Engineer: What is the target?

Analyst: A CoA-binding domain-containing protein from Gemmataceae, possibly just one domain of it.

Engineer: The target sequence is MAQPTIAIIGASADRAKFSNKAIRAYLKAGYTVYPVHPTATTIEGLTVYPNVAALPVSQLDRASLYLPPAIGVTVLPDLAKLQIGELYLNPGADGPEVIAKAQELGLNALQACSLIAAGFHDDPDA

The starting nanobody, numbered sequentially, is QVQLQESGGGLVQAGGSLRLSCAASGSIIRYLLVGWYRQAPGKQREFVAISDYEGAEYAGSVKGRFTISRDNAKNTVYLQMNSLEPEDTAVYYCNVYGKSGQYWGQGTQVTVSA

The predicted pose of the binder on its target:
């Protein structure tokens, strides 16, 4: 049975960071989670991949970006090589240069929070 | 839908402090994520701070100087801005993150003079 998949780009072992909270939320939601961080090897018991090119998949249901815009913009070409359902540009990663580059590369980018999208909280006014 | 109204902006000298408030028309406690963005003249809107119920994250340019907080009983989000610099001059917007999008305030002007 195929579980939905998500890559958390800019993952952190610090449980106070939103990227770590997102890892835990998506694990709870039944996703296979691929943390991406340049130097960490294990986060929340998961194997960490050093970059997007190292991911062991050609397709992701979701990708979630937790990087400053100057760095995040450089990761997008590798993401564009994958089949990605939704690319979440979380708060702090949603700079105009990232949005423009994602659009240029044809990525389905959403200025939204992947933590909320995991079903952590409902929108009380939607 | 929730309506957000910022206040507390104004003119301040470099090195000074301001506290911005963002009053919500509805219950703010139901929104996990609340935030502040700013837009300087001639620039696009940029991230400043975001908070959930437990902690916060900040843009590098404001970290250590700005503090986001929320008072759920008053349905208000705050941004305490210390050690202000002229480059902090901008219109400041609060927002909340819903499942289907973001809800924005109208903005409050902060001007930091040298």
């Amino acid at each position: 049975m195929a579980q939905p998949t998500i890559a958390i780009i800019g993952a952190s072992a610090d449980r106070a960071k939103f990227s770590n909270k997102a890892i835990r939320a998506y694990l709870k939601a039944g996703y296979t989670v691929y943390p991406v961080h340049p130097t960490a090897t294990t986060i929340e018991g998961l194997t960490v991949y050093p970059n997007v090119a190292a991911l062991p998949v050609s397709q992701l249901d979701r990708a979630s970006l937790y990087l400053p815009p100057a760095i995040g913009v450089t990761v997008l070409p590798d993401l564009a090589k994958l089949q990605i359902g939704e690319l979440y540009l979380n708060p702090g990663a949603d700079g105009p240069e990232v949005i423009a580059k994602a659009q240029e590369l044809g990525l389905n980018a959403l200025q939204a929070c992947s933590l909320i999208a995991a079903g952590f909280h409902d929108d009380p006014d939607a | 839908q929730v309506q957000l109204q910022e206040s507390g902006g104004g003119l301040v000298q470099a090195g000074g402090s301001l506290r911005l408030s963002c009053a919500a028309s509805g219950s703010i406690i139901r929104y996990l994520l609340v935030g502040w963005y700013r837009q300087a003249p001639g620039k696009q809107r940029e991230f400043v701070a975001i908070s959930d119920y437990e902690g916060a994250e900040y843009a590098g340019s404001v970290k250590g100087r700005f503090t986001i907080s929320r008072d759920n009983a008053k349905n208000t989000v705050y941004l305490q801005m210390n050690s202000l610099e002229p480059e902090d001059t901008a219109v400041y917007y609060c927002n909340v993150y819903g499942k289907s999008g973001q809800y924005w305030g109208q903005g409050t002007q902060v001007t930091v003079s040298a």

Where does it sit?

Analyst: Across target Phe18, Lys21, Pro91 to Pro96, and the stretch from Gln111 onward. All structures and binding outcomes here are computed, not measured.

Engineer: The first step is L33F+Y103F. Binder Leu33 packs against target Phe18, Cys113 and Ile116; Tyr103 grazes target Asp123 and Asp125. Which way does predicted binding move?

Analyst: Sharply downward, with no reliable pose. Phenylalanine may crowd Leu33's hydrophobic niche, but neither substitution is isolated.

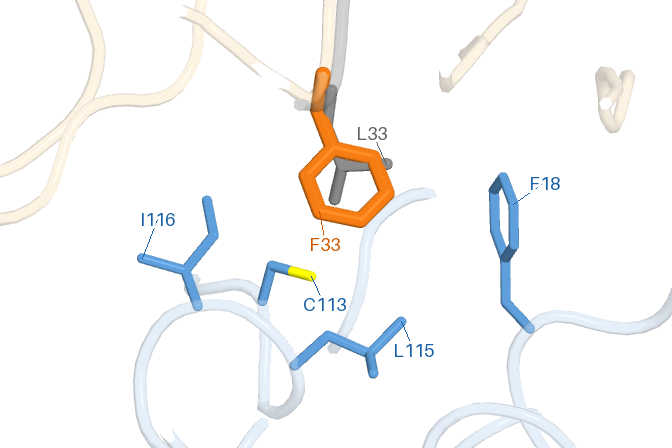
L33F by target Phe18, Cys113 and Ile116, with the old side chain gray, the new orange and target residues blue. Here and below, any dashes link polar atoms that lie close in one sampled model; the text goes by what most predictions agree on, which may be fewer bonds.

Engineer: In Y31W+S51N, binder Tyr31 rests on target Pro124 and hydrogen-bonds to Asp125; Ser51 brushes target Phe18. Does this strengthen binding?

Analyst: No, predicted binding is far weaker and the pose uncertain. Losing tyrosine's hydroxyl could contribute.

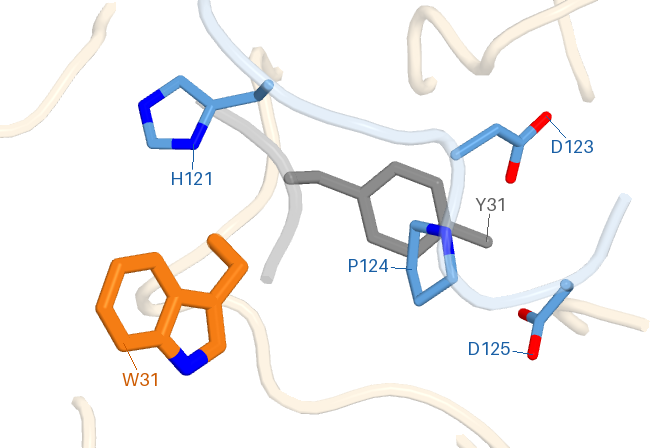
Y31W laid onto the earlier pose, by target Pro124 and Asp125.

Engineer: Take L32D+Y97R. Binder Leu32 contacts target Leu115, Phe120 and His121; Tyr97 contacts target Pro91. Does this retain less affinity than the incumbent, our best so far?

Analyst: Yes, far less is predicted, with no dependable placement. Both substitutions put charge against largely nonpolar surface, which is probably costly.

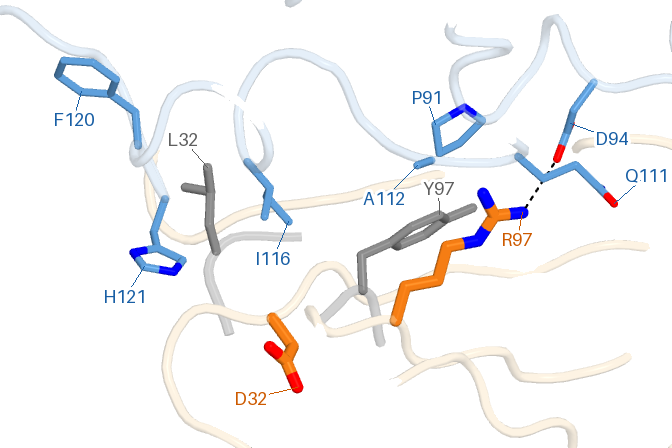
L32D+Y97R by target Pro91, Ile116, Phe120 and His121.

Engineer: I can only afford improvements. Does S51K, replacing the serine that skims target Phe18, qualify?

Analyst: It doesn't; predicted binding is flat. The lysine finds no lasting contact, so the starting design stays.

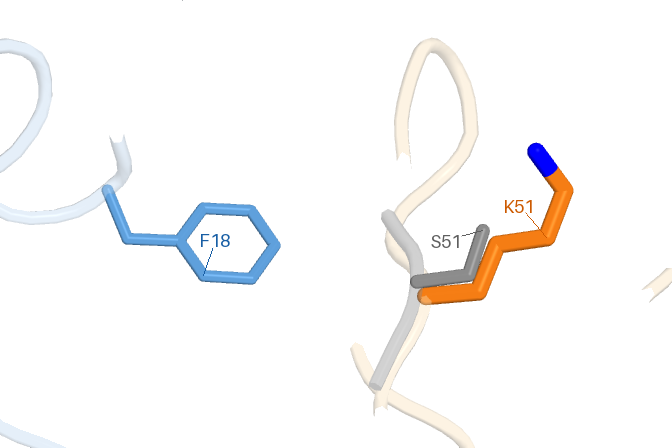
S51K near target Phe18.

Engineer: Binder Gly55 hardly reaches target Phe18. Where does G55V move binding?

Analyst: It stays about put in the prediction. Valine meets target Ala16, Phe18 and Lys21, but that added contact brings no evident benefit.

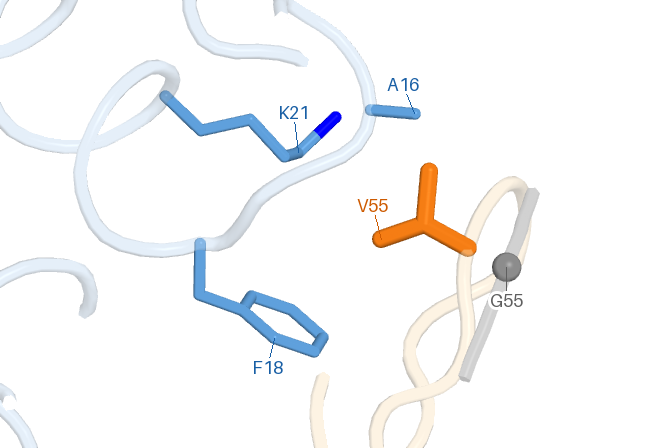
G55V by target Ala16, Phe18 and Lys21.

Engineer: Does G55S, at that same glycine, strengthen binding?

Analyst: Yes, predicted binding strengthens, making this the incumbent. Serine hydrogen-bonds to target Lys21 and Ala16's backbone, though binder Glu54 loses its salt bridge to Lys21. The spot seems to suit a small hydroxyl.

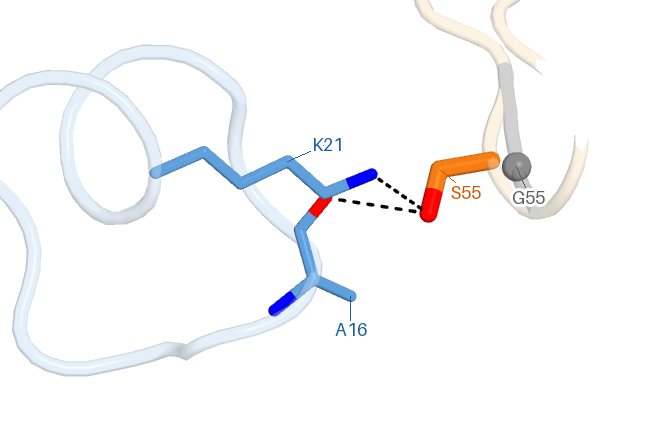
G55S by target Ala16 and Lys21.

Engineer: Binder Leu32 now touches target Leu115, Ile116 and His121. Does L32F retain less affinity?

Analyst: Yes, less is predicted. Binder residues 32 and 33 both lose target Ile116, suggesting the ring disturbs their packing.

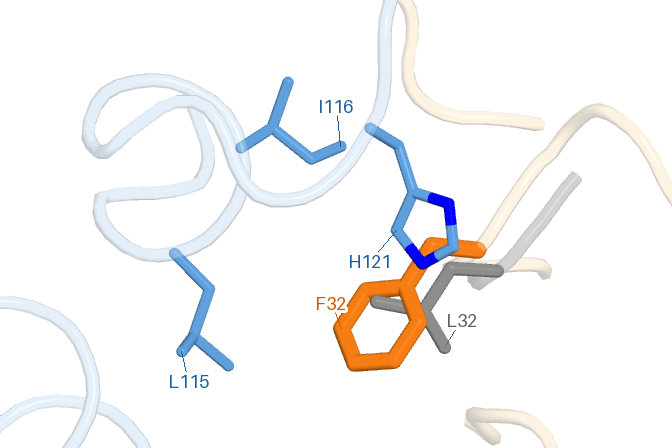
L32F by target Leu115, Ile116 and His121.

Engineer: In I50T+S51T, binder Ile50 lies against target Phe18 and Pro91, while Ser51 grazes Phe18. Does it qualify as an improvement?

Analyst: It doesn't; predicted binding drops steeply. Those contacts persist and binder Glu54 regains its salt bridge, so the contacts don't explain it. Threonine may cover the hydrophobic patch less well than isoleucine.

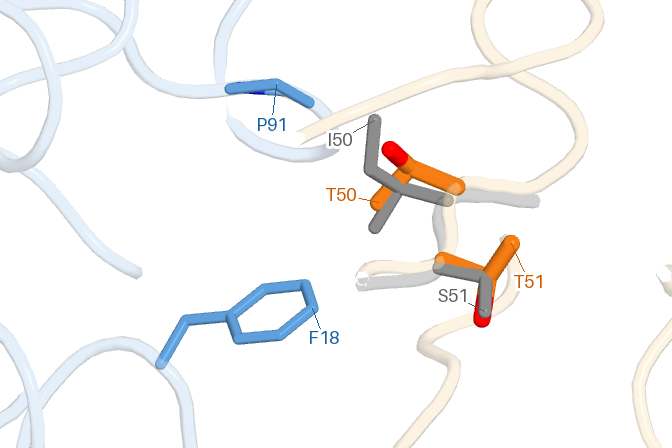
I50T+S51T by target Phe18 and Pro91.

Engineer: Consider Y31R+K99R. Binder Tyr31 still engages target Pro124 and Asp125; Lys99 touches target Asp123, hydrogen-bonding through its own backbone. Which way does binding go?

Analyst: Upward in the model, and both carry forward. Arg31 forms a salt bridge and backbone hydrogen bond with target Asp122. Arg99 keeps the Asp123 bond and adds one to target Ala117's backbone. Binder Leu32 shifts to target Asp122 and Pro124. Arginines plausibly suit this acidic tail, though their contributions can't be separated.

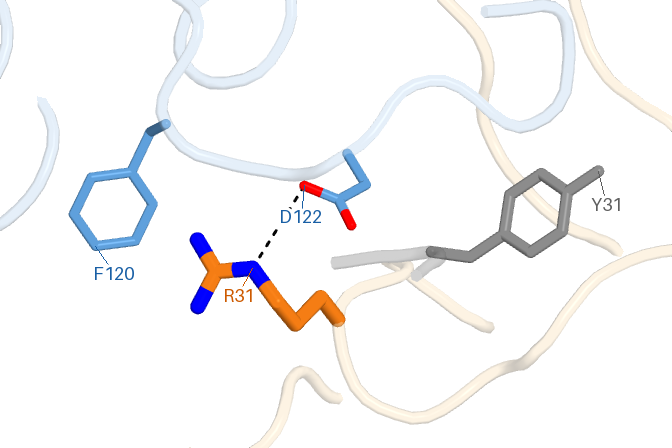
Y31R by target Phe120 and Asp122, with the old binder laid onto the new pose.

Engineer: R31Y+E57D replaces binder Arg31, paired with target Asp122, and Glu57, which touches target Phe18 and hydrogen-bonds to its backbone. Does binding strengthen?

Analyst: No, it is predicted to be much weaker. Tyr31 has no stable partner, and the shorter Asp57 touches Phe18 without the hydrogen bond. Either loss could matter.

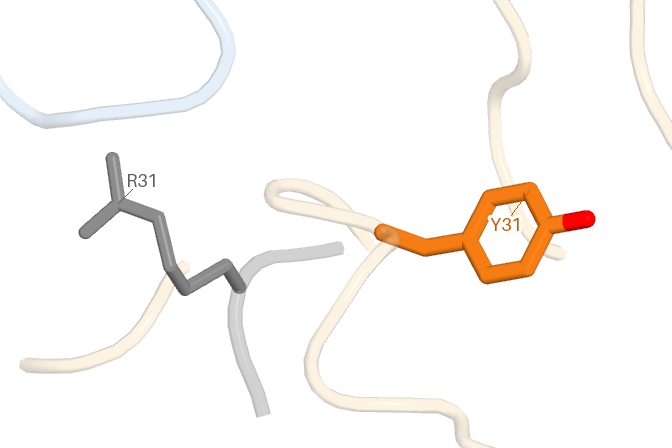
R31Y, with the old binder laid onto the new pose and no target residue close enough to draw.

Engineer: R31K+S51I changes that same arginine and the serine skimming target Phe18. Does it retain less affinity?

Analyst: Yes, modelled affinity falls. Lys31 touches target Asp122 without the salt bridge or backbone bond, and Ile51 makes no steady contact. Positive charge alone may be insufficient.

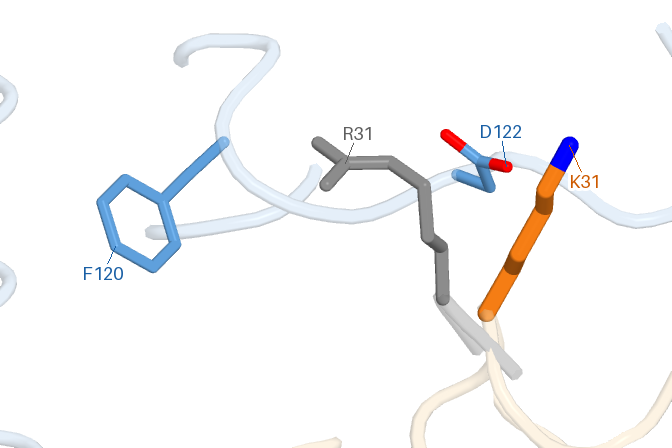
R31K by target Phe120 and Asp122.

Engineer: In L33F+Y97N, binder Leu33 contacts target Phe18, Cys113, Ile116 and His121; Tyr97 covers target Pro91 and Ile116. Is it worth my budget?

Analyst: No, predicted binding plunges and no trustworthy pose emerges. Crowding at 33 or losing the ring at 97 could be responsible.

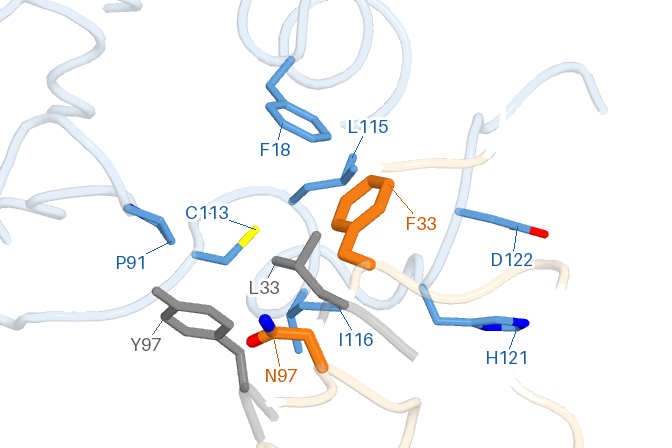
L33F+Y97N by target Phe18, Pro91, Cys113 and Ile116.

Engineer: With L32I+R99W, binder Leu32 starts against target Asp122 and Pro124, and Arg99 bonded to target Ala117 and Asp123. Where does binding move?

Analyst: Far downward in the prediction, without a settled pose. Tryptophan may fit the acidic tail poorly, or isoleucine's branching may interfere.

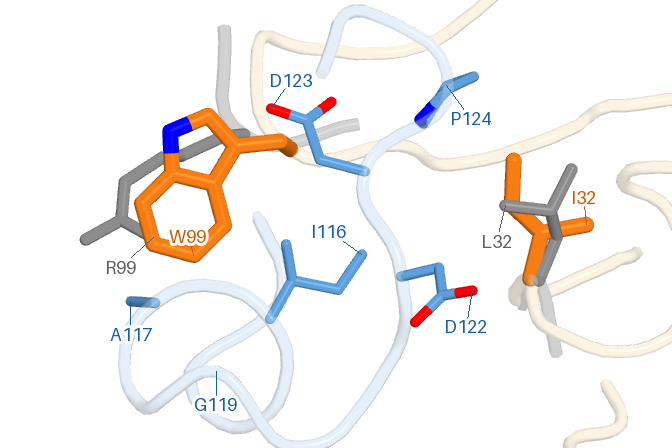
L32I+R99W laid onto the earlier pose, by target Ala117, Asp122, Asp123 and Pro124.

Engineer: In Y53D+G98T, binder Tyr53 brushes target Phe120, and Gly98 brushes target Ile116, Asp123 and Pro124. Does this strengthen binding?

Analyst: Yes, predicted binding improves, and both join the incumbent. The contacts don't say why: Asp53 has no steady partner, Thr98 only grazes target Ile116, and binder Arg99 loses its Asp123 bond.

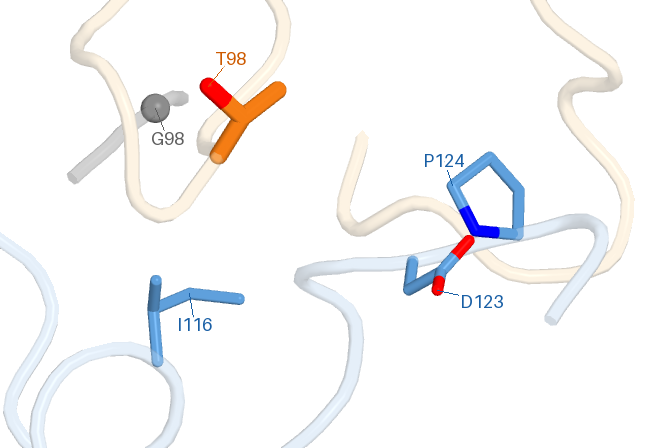
G98T by target Ile116, Asp123 and Pro124.

Engineer: Consider R31Y+S55G. Binder Arg31 now merely grazes target His121; Ser55 touches target Phe18 and hydrogen-bonds to Ala16 and Lys21. Does it retain less affinity?

Analyst: Yes, much less is predicted. Tyr31 likewise grazes His121, while glycine forfeits both hydrogen bonds. That fits serine's earlier benefit, though R31Y may contribute.

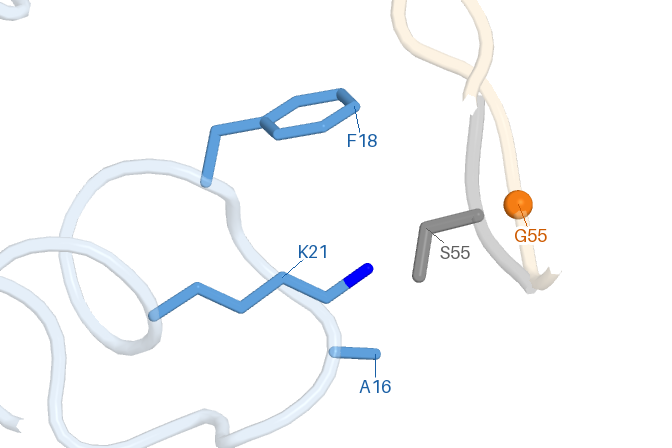
S55G by target Ala16, Phe18 and Lys21.

Engineer: Does S55E, replacing that same hydrogen-bonding serine, earn a place in my budget?

Analyst: It doesn't; predicted binding goes down. Glutamate contacts only target Ala16 and forms no salt bridge with Lys21, probably being too long. Binder Arg99 also regains its Asp123 bond but nears the like-charged target Arg62.

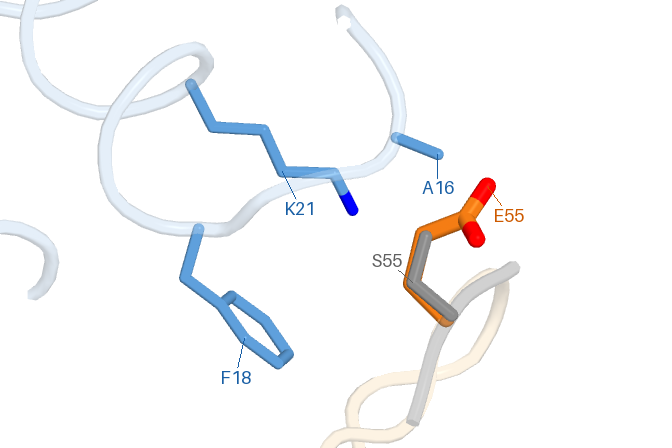
S55E by target Ala16, Phe18 and Lys21.

Engineer: Which design comes out best?

Analyst: Y31R+Y53D+G55S+G98T+K99R, with a confidently modelled interface and far better predicted binding than the start: QVQLQESGGGLVQAGGSLRLSCAASGSIIRRLLVGWYRQAPGKQREFVAISDDESAEYAGSVKGRFTISRDNAKNTVYLQMNSLEPEDTAVYYCNVYTRSGQYWGQGTQVTVSA

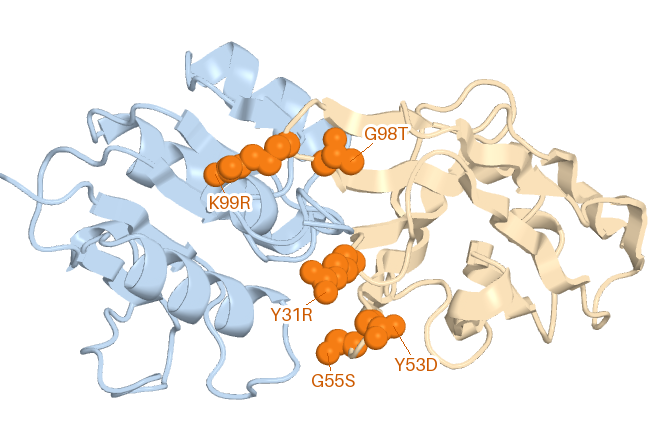
The final complex, target pale blue and binder pale orange, with changed side chains as orange spheres.

Engineer: What does this target want from a binder?

Analyst: The predictions favor hydrophobic Leu33, Ile50 and Tyr97 over target Phe18, Pro91, Cys113 and Ile116, and leucine at 32. Around target Ala16, Phe18 and Lys21, they favor small, hydrogen-bonding Ser55, the clearest single gain, alongside acidic Asp52, Glu54 and Glu57.

Binder Tyr37, Gln44, Phe47 and Gln102 contact target Asp94, Pro96, Pro91 and Gln111 respectively, but go untested. Arg31 with Arg99, and Asp53 with Thr98, are favored as pairs, although none has a firm contact in the final model.

The predictions argue against phenylalanine at 32 and glutamate at 55. More tentatively, since the evidence comes from paired substitutions, avoid enlarging Leu33, shortening Glu57, or putting polar or charged side chains at 32, 50 and 97.